# Mutating a minibinder against a TF-B3 domain-containing protein

The target was a TF-B3 domain-containing protein from Nyssa sinensis.

Target sequence: MNGRELSFKKKLSSTDVNRNLEIPRSRARHLPAGNQTMRVLEQNGRPWLLKCSRRRGGRRYLTDQWRDFVRTVTPRKGDILRFYYSAADVFRLDPLAL

Starting minibinder: MTWKEFLEKNDKLVDKFTNLLSNGEAEKVDPSKVEGLPKYEKEIFELFKKQYLYTKKQSEEGKPREKKEEKKFKKEFKKIIKKNQ

In silico complex, binder last:
């Protein structure tokens, strides 16, 4: 396959926007093992350091700079974020408009 | 089907377009010249490119995406689908 593989996508819930992004339970590829940080690059190359935090029941969340991302980029409920694997712990984020 | 639903349901196509636009200068990518892409998918790619550049521009300028622009993409998608039914 030429190009980056999709790791996961998320249609944002109110909770994602207001708190932390919950990673879907569906098979997300290439996520780091517990509590490691992902470097996520926006379309413009701006990096966000998002910790992949594991919680009770095996649920995983993106934390740390997620709140800063929301404040800066202003994603809304219903927006679809697509996370593409680029390298070990590095992802590209392509937020599509609705 | 809405533009959002189309994008949600067409991962292979969205991944292909995203990778084409992210490999270099997105502005220089010409959807009409992509070999092996059917005409309607070239039309979809033209719309996708417009949206990709719009979101990139808004991000670079620190501006929110505007609902009126999102409605334009939705309307353009409906025209493409109607043409190809």
């Amino acid at each position: 396959m030429n190009g980056r593989e999709l790791s996961f996508k998320k249609k944002l819930s109110s909770t994602d926007v207001n708190r932390n992004l919950e990673i879907p339970r569906s098979r997300a590829r290439h996520l780091p093992a517990g509590n490691q940080t992902m470097r996520v690059l926006e379309q413009n190359g701006r990096p966000w350091l998002l910790k992949c935090s594991r919680r009770r029941g095996g649920r995983r969340y993106l934390t740390d700079q997620w709140r800063d991302f929301v404040r800066t980029v202003t994603p809304r409920k219903g927006d679809i974020l697509r996370f593409y694997y680029s390298a070990a712990d590095v992802f590209r984020l392509d937020p599509l408009a609705l | 089907m809405t533009w959002k639903e189309f994008l949600e349901k067409n991962d292979k196509l969205v991944d292909k377009f995203t990778n084409l636009l992210s490999n270099g200068e997105a502005e220089k990518v010409d959807p009409s010249k992509v070999e092996g892409l059917p005409k309607y998918e070239k039309e979809i790619f033209e719309l996708f490119k417009k949206q990709y550049l719009y979101t990139k521009k808004q991000s670079e300028e620190g501006k929110p995406r505007e609902k009126k622009e999102e409605k334009k993409f939705k309307k353009e998608f409906k025209k493409i689908i109607k043409k190809n039914q």

All structures and changes in binding described here were predicted by computer, not measured in the lab.

## 1. R65Y

Mutating R65, in a binder loop, to tyrosine gave a design that ranked far worse than the start. The arginine had formed a salt bridge with target D79 and a backbone hydrogen bond to target R76, despite lying near that residue's positive charge. The mutant could not be placed on the target with confidence, so its contacts were unknown, but a neutral ring could not have kept the salt bridge. The starting design remained the running best.

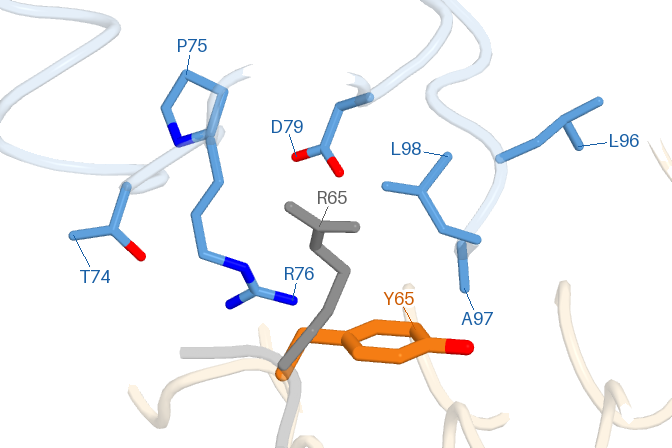
R65Y laid onto the earlier design's pose, with the old side chain in gray, the new one in orange and target residues, including R76 and D79, in blue. Dashes in these pictures mark polar contacts in a single prediction; the discussion ignores those that don't recur across predictions.

## 2. Q51F

The design with Q51F, in the binder's third helix, ranked better than the start. Glutamine had only grazed target L96 and A97, whereas phenylalanine packed against both. A hydrophobic ring probably suited these nonpolar residues more than a polar amide did.

Other contacts shifted too: binder W3 met target L98, binder S59 engaged target N44 more closely while losing its hydrogen bond to target R46, and binder Y52 stopped packing against target Q43. Q51F was carried forward in the new running best.

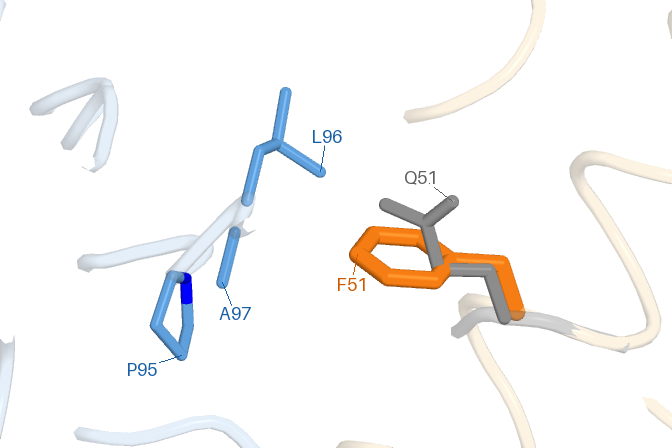
Q51F beside target P95, L96 and A97.

## 3. V14A

Trimming V14 to alanine in the binder's second helix made the design rank far worse than the running best. Valine had rested against target R82, which alanine scarcely reached. Because that arginine also formed salt bridges with binder D11 and D15, the valine may have helped hold it in position. A new salt bridge between binder K4 and target D79 did not compensate.

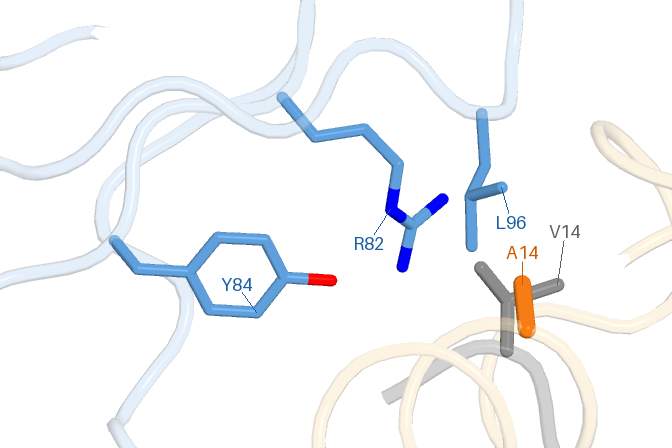
V14A with target R82, Y84 and L96.

## 4. K56L

With K56L in the third helix, the binder ranked better. Lysine had packed against target Q43, and leucine did the same, so the direct contact did not explain the gain. Leucine favors helices and may have offered a less flexible surface where no charge was needed.

Elsewhere, binder Y52 regained its packing against target Q43, binder L7 replaced W3 and K4 against target L98, and binder F51 came away from target L96. The running best now carried both Q51F and K56L.

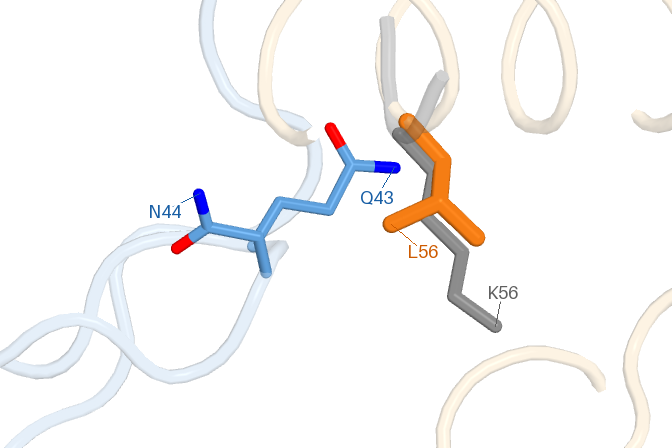
K56L next to target Q43 and N44.

## 5. Y52W

Y52W enlarged an aromatic residue in the binder's third helix, and the design ranked far worse. Tryptophan kept the backbone hydrogen bond to target Q43 and still lay against target Q43, D94 and P95. It lacked the tyrosine's hydrogen bond to target D94, however, and binder S59 lost its bond to the backbone of target N44. The site appeared to need tyrosine's hydroxyl or its particular shape, beyond a ring alone.

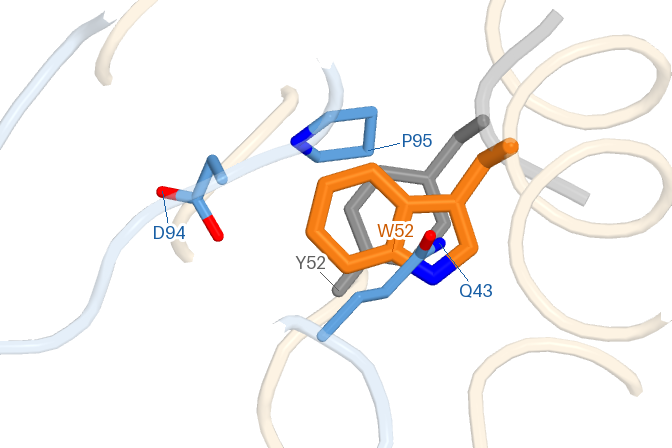
Y52W among target Q43, D94 and P95.

## 6. T55E

A design carrying T55E in the third helix ranked far worse than the running best. Threonine had hydrogen-bonded to target Q43, while glutamate lay against target P95 instead. The bond from binder Y52 to target D94 also disappeared. The likely cost was trading a short, well-paired polar group for a longer, charged one beside a nonpolar proline.

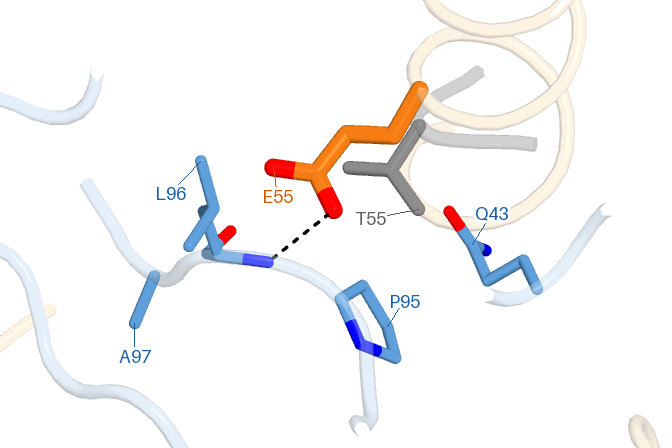
T55E near target Q43, P95, L96 and A97.

## 7. S22H

When histidine replaced S22 in the second helix, the binder ranked far worse. Serine had made a hydrogen bond to target R4. Histidine gave this up, bonded to target R92 and D94, and packed against the former. These plausible new contacts did not readily explain the drop, although the link to target R4 may have been worth more than its replacements.

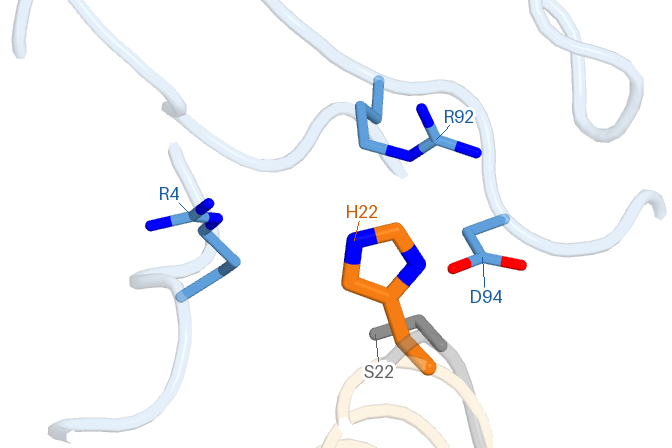
S22H with target R4, R92 and D94.

## 8. F51M

F51M, in the binder's third helix, ranked worse. In the running best, phenylalanine sat against target L98; methionine settled against target L96 and A97. Neighboring binder Y52 also switched its hydrogen bond from target D94 to target R92. Methionine preserved the hydrophobic character, so the loss suggested that a broad, rigid ring fitted better than a flexible chain.

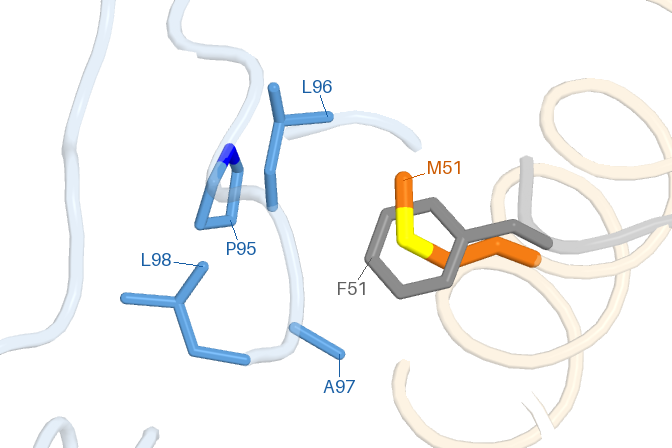
F51M alongside target P95, L96, A97 and L98.

## 9. R65K

The loop mutation R65K kept the binder's positive charge but ranked far worse. Lysine lay against target A97, with neither the salt bridge to target D79 nor the backbone hydrogen bond to target R76. Binder K67 lost its packing against target R76 as well. Together with R65Y, this pointed to a need for arginine's reach and its flat, hydrogen-bonding tip.

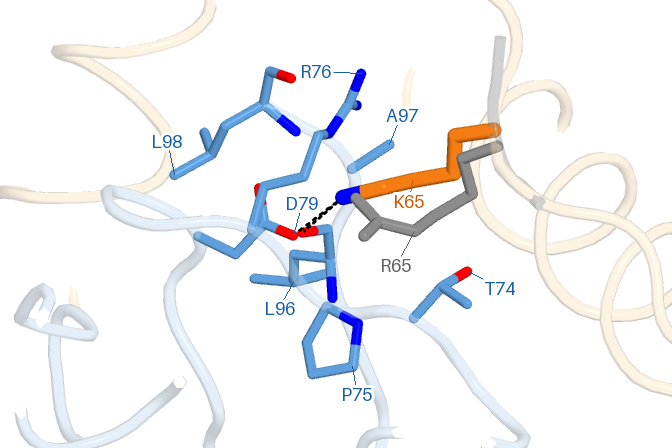
R65K near target R76, D79 and A97.

## 10. D15G

Removing the side chain of binder D15, in the second helix, through D15G produced a design that ranked far worse. Aspartate had formed a salt bridge with target R82 and had both hydrogen-bonded to and packed against target Y84. Glycine hardly touched that tyrosine, and binder N19 lost its hold on target G3 and R4. Besides removing contacts, glycine may have loosened the helix.

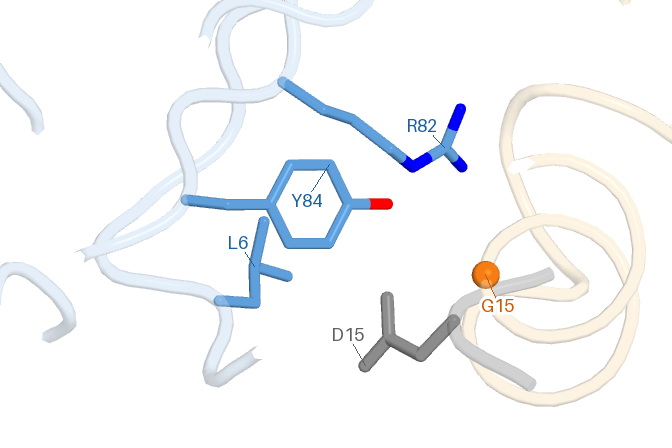
D15G facing target L6, R82 and Y84.

## 11. D11E

Lengthening D11 to glutamate in the binder's second helix also ranked far worse. Aspartate had packed against target K9 and formed salt bridges with both K9 and R82 on the target's strands. No reliable arrangement of the mutant complex emerged. Since the charge was unchanged, the extra methylene may have put the carboxylate out of register with its partners.

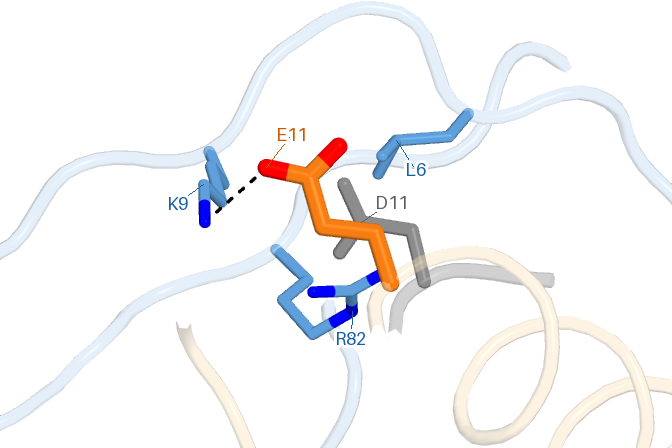
D11E with target L6, K9 and R82.

## 12. L7E

The design with L7E in the first helix ranked far worse than the running best. Leucine had made a hydrophobic contact with target L98. The mutant's position on the target was too uncertain to assign contacts. One possible reason was the cost of drawing a charged group out of water into a largely nonpolar spot.

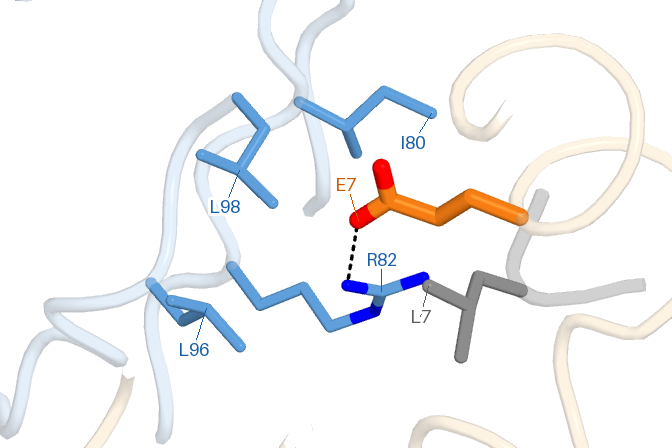
L7E near target I80, R82, L96 and L98.

## 13. S59N

Swapping S59 for asparagine in the third helix left the binder ranking far worse. Serine had hydrogen-bonded to target E42 and nestled against target N44, with bonds involving both side chains and backbones. Asparagine replaced this network with a hydrogen bond to target Q43. The larger side chain probably could not fit the close approach that serine allowed.

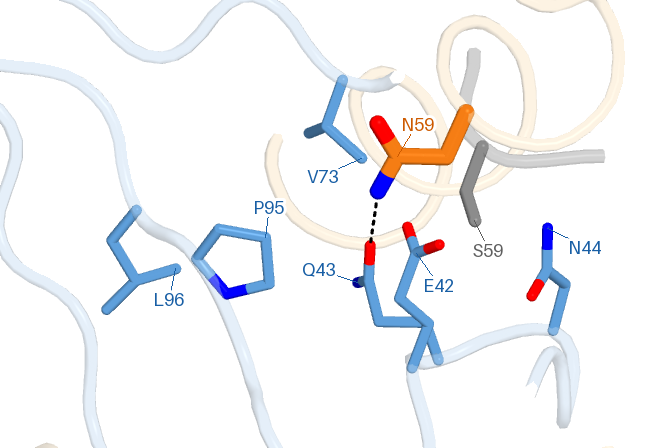
S59N beside target E42, Q43 and N44.

## 14. P64A

P64A, in the loop between the binder's third and fourth helices, ranked far worse. Proline and alanine each only brushed target T74, so direct contacts did not account for the result. Farther away, binder Y52 lost its hydrogen bond to target D94, and binder F48 left target P95. Proline restricts the backbone and may have held the loop in a shape that supported the interface.

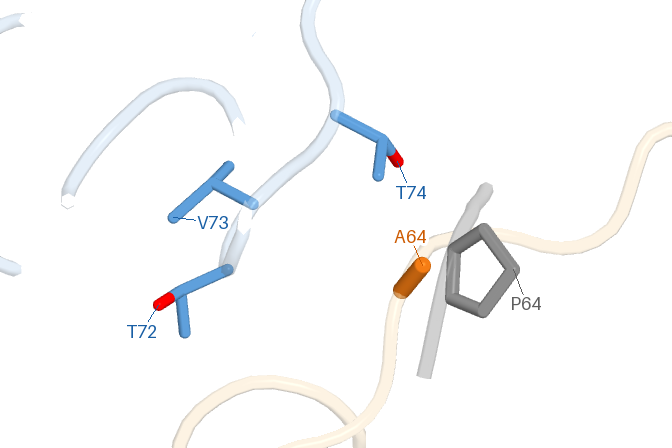
P64A opposite target T72, V73 and T74.

## 15. F48V

With valine in place of F48 in the third helix, the design ranked far worse. Phenylalanine had lain against target P95, whereas valine contacted target L96. The binder's first-helix contacts rearranged, and its Y52 no longer bonded to target D94. A short, branched side chain probably could not fill the ring's space, and valine is also less suited to helices.

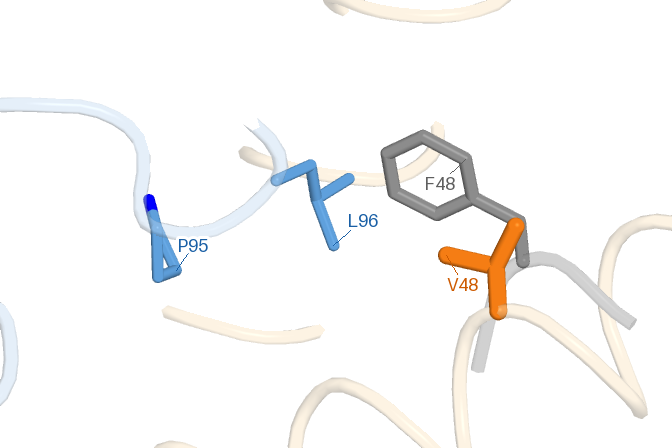
F48V with target P95 and L96.

## 16. E60Q

E60Q removed a negative charge from the binder's third helix and left the ranking about the same. Glutamate made only glancing contact with target N44 in the running best, as did glutamine in the mutant. Binder Y52 lost its packing against target Q43 without evident cost. The charge seemed to matter little at this peripheral position, and the mutation was not kept.

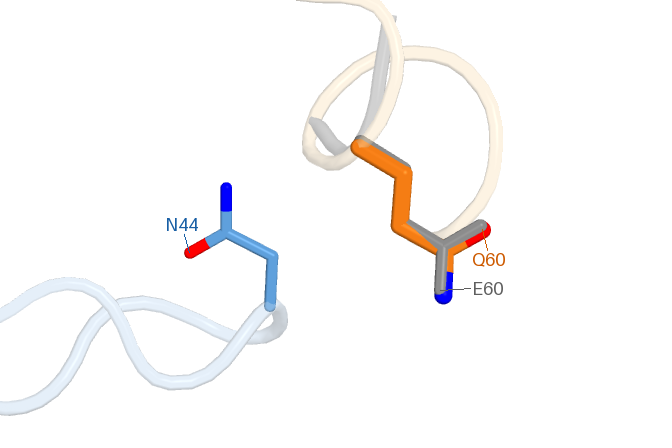
E60Q next to target N44.

## 17. Y52S

Reducing the binder's third-helix Y52 to serine gave a design that ranked far worse. Tyrosine had covered target Q43, D94 and P95 while hydrogen-bonding to the aspartate; the mutant had no dependable placement. Serine offered a hydroxyl without the ring, and tryptophan had offered a ring without the hydroxyl. Together they suggested that both features were needed.

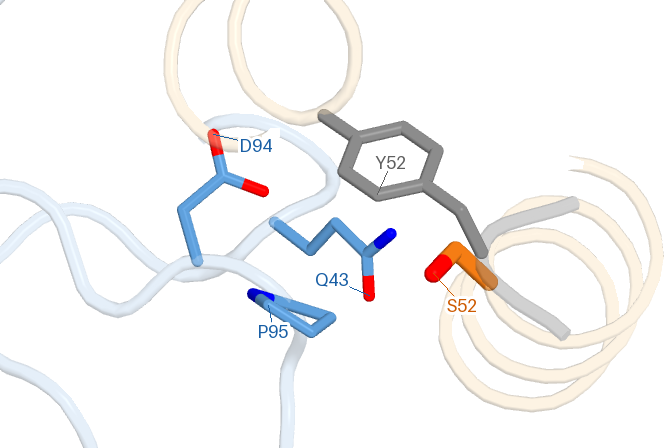
Y52S laid onto the earlier design's pose, with target Q43, D94 and P95.

## 18. F51R

The binder ranked far worse with F51R in its third helix. Phenylalanine had packed against target L98, but arginine only skimmed target L96, A97 and L98. Adjacent binder Y52 also lost its packing and hydrogen bond with target D94. This fitted the other variants here: the nonpolar patch seemed to favor a ring, accept methionine less well, and offer little to polar or charged groups.

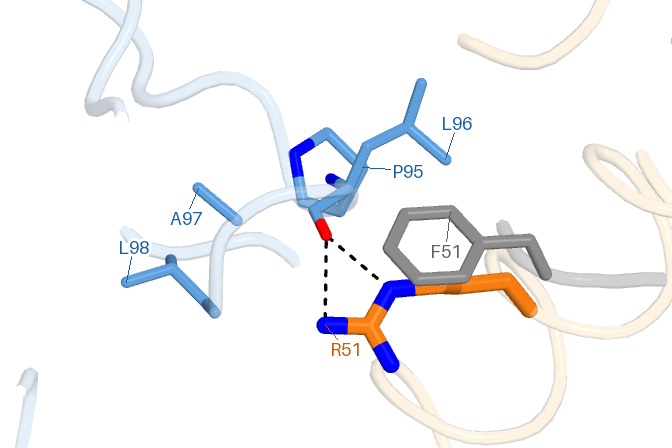
F51R beside target P95, L96, A97 and L98.

## 19. S59D

S59D put an acid in the binder's third helix, and the design ranked far worse. Serine had bonded to target E42 and N44, but the mutant complex was too uncertain to show what aspartate did. Repulsion from target E42 was plausible. Neutral asparagine had also fared badly, however, so size may have been the shared problem.

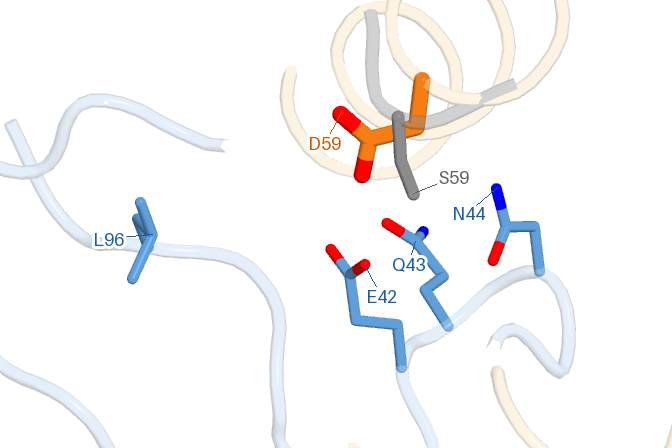
S59D near target E42, Q43 and N44.

## The final design and what the target favors

The best design overall carried Q51F and K56L. It ranked better than the start, and its interface was predicted with confidence.

Final sequence: MTWKEFLEKNDKLVDKFTNLLSNGEAEKVDPSKVEGLPKYEKEIFELFKKFYLYTLKQSEEGKPREKKEEKKFKKEFKKIIKKNQ

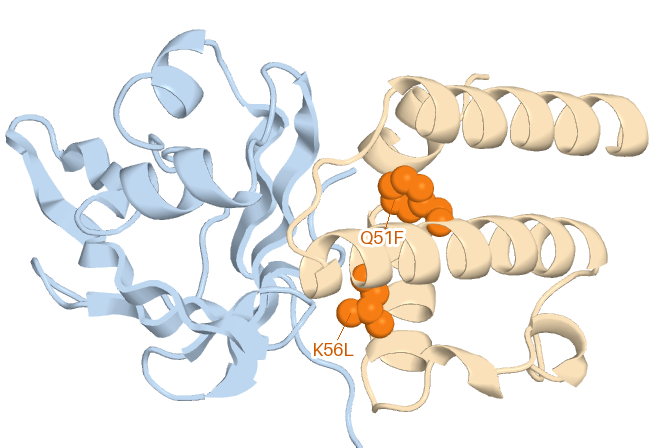
The whole final complex, with the target in pale blue, the binder in pale orange and the side chains of Q51F and K56L as orange spheres.

Along the binder's second helix, the predictions favored aspartates at 11 and 15 facing the patch formed by target K9, R82 and Y84, with valine at 14 against that arginine and serine at 22 bonding to target R4. Against the target's nonpolar tail, P95 to L98, they favored binder L7, F48 and F51.

Around target E42, Q43 and N44, the preferred binder residues were the small hydroxyl-bearing T55 and S59, the nonpolar L56, and Y52, which also reached target D94. In the binder's loop, the predictions favored P64 and an arginine at 65 paired with target D79. Binder position 60 tolerated the loss of its charge.

The predictions argued against placing charges beside the nonpolar tail, shrinking well-packed side chains, enlarging small hydrogen-bonding ones or removing the loop proline. At the salt bridges made by binder D11 and R65, matching the charge was not enough: side-chain length and shape appeared to matter too.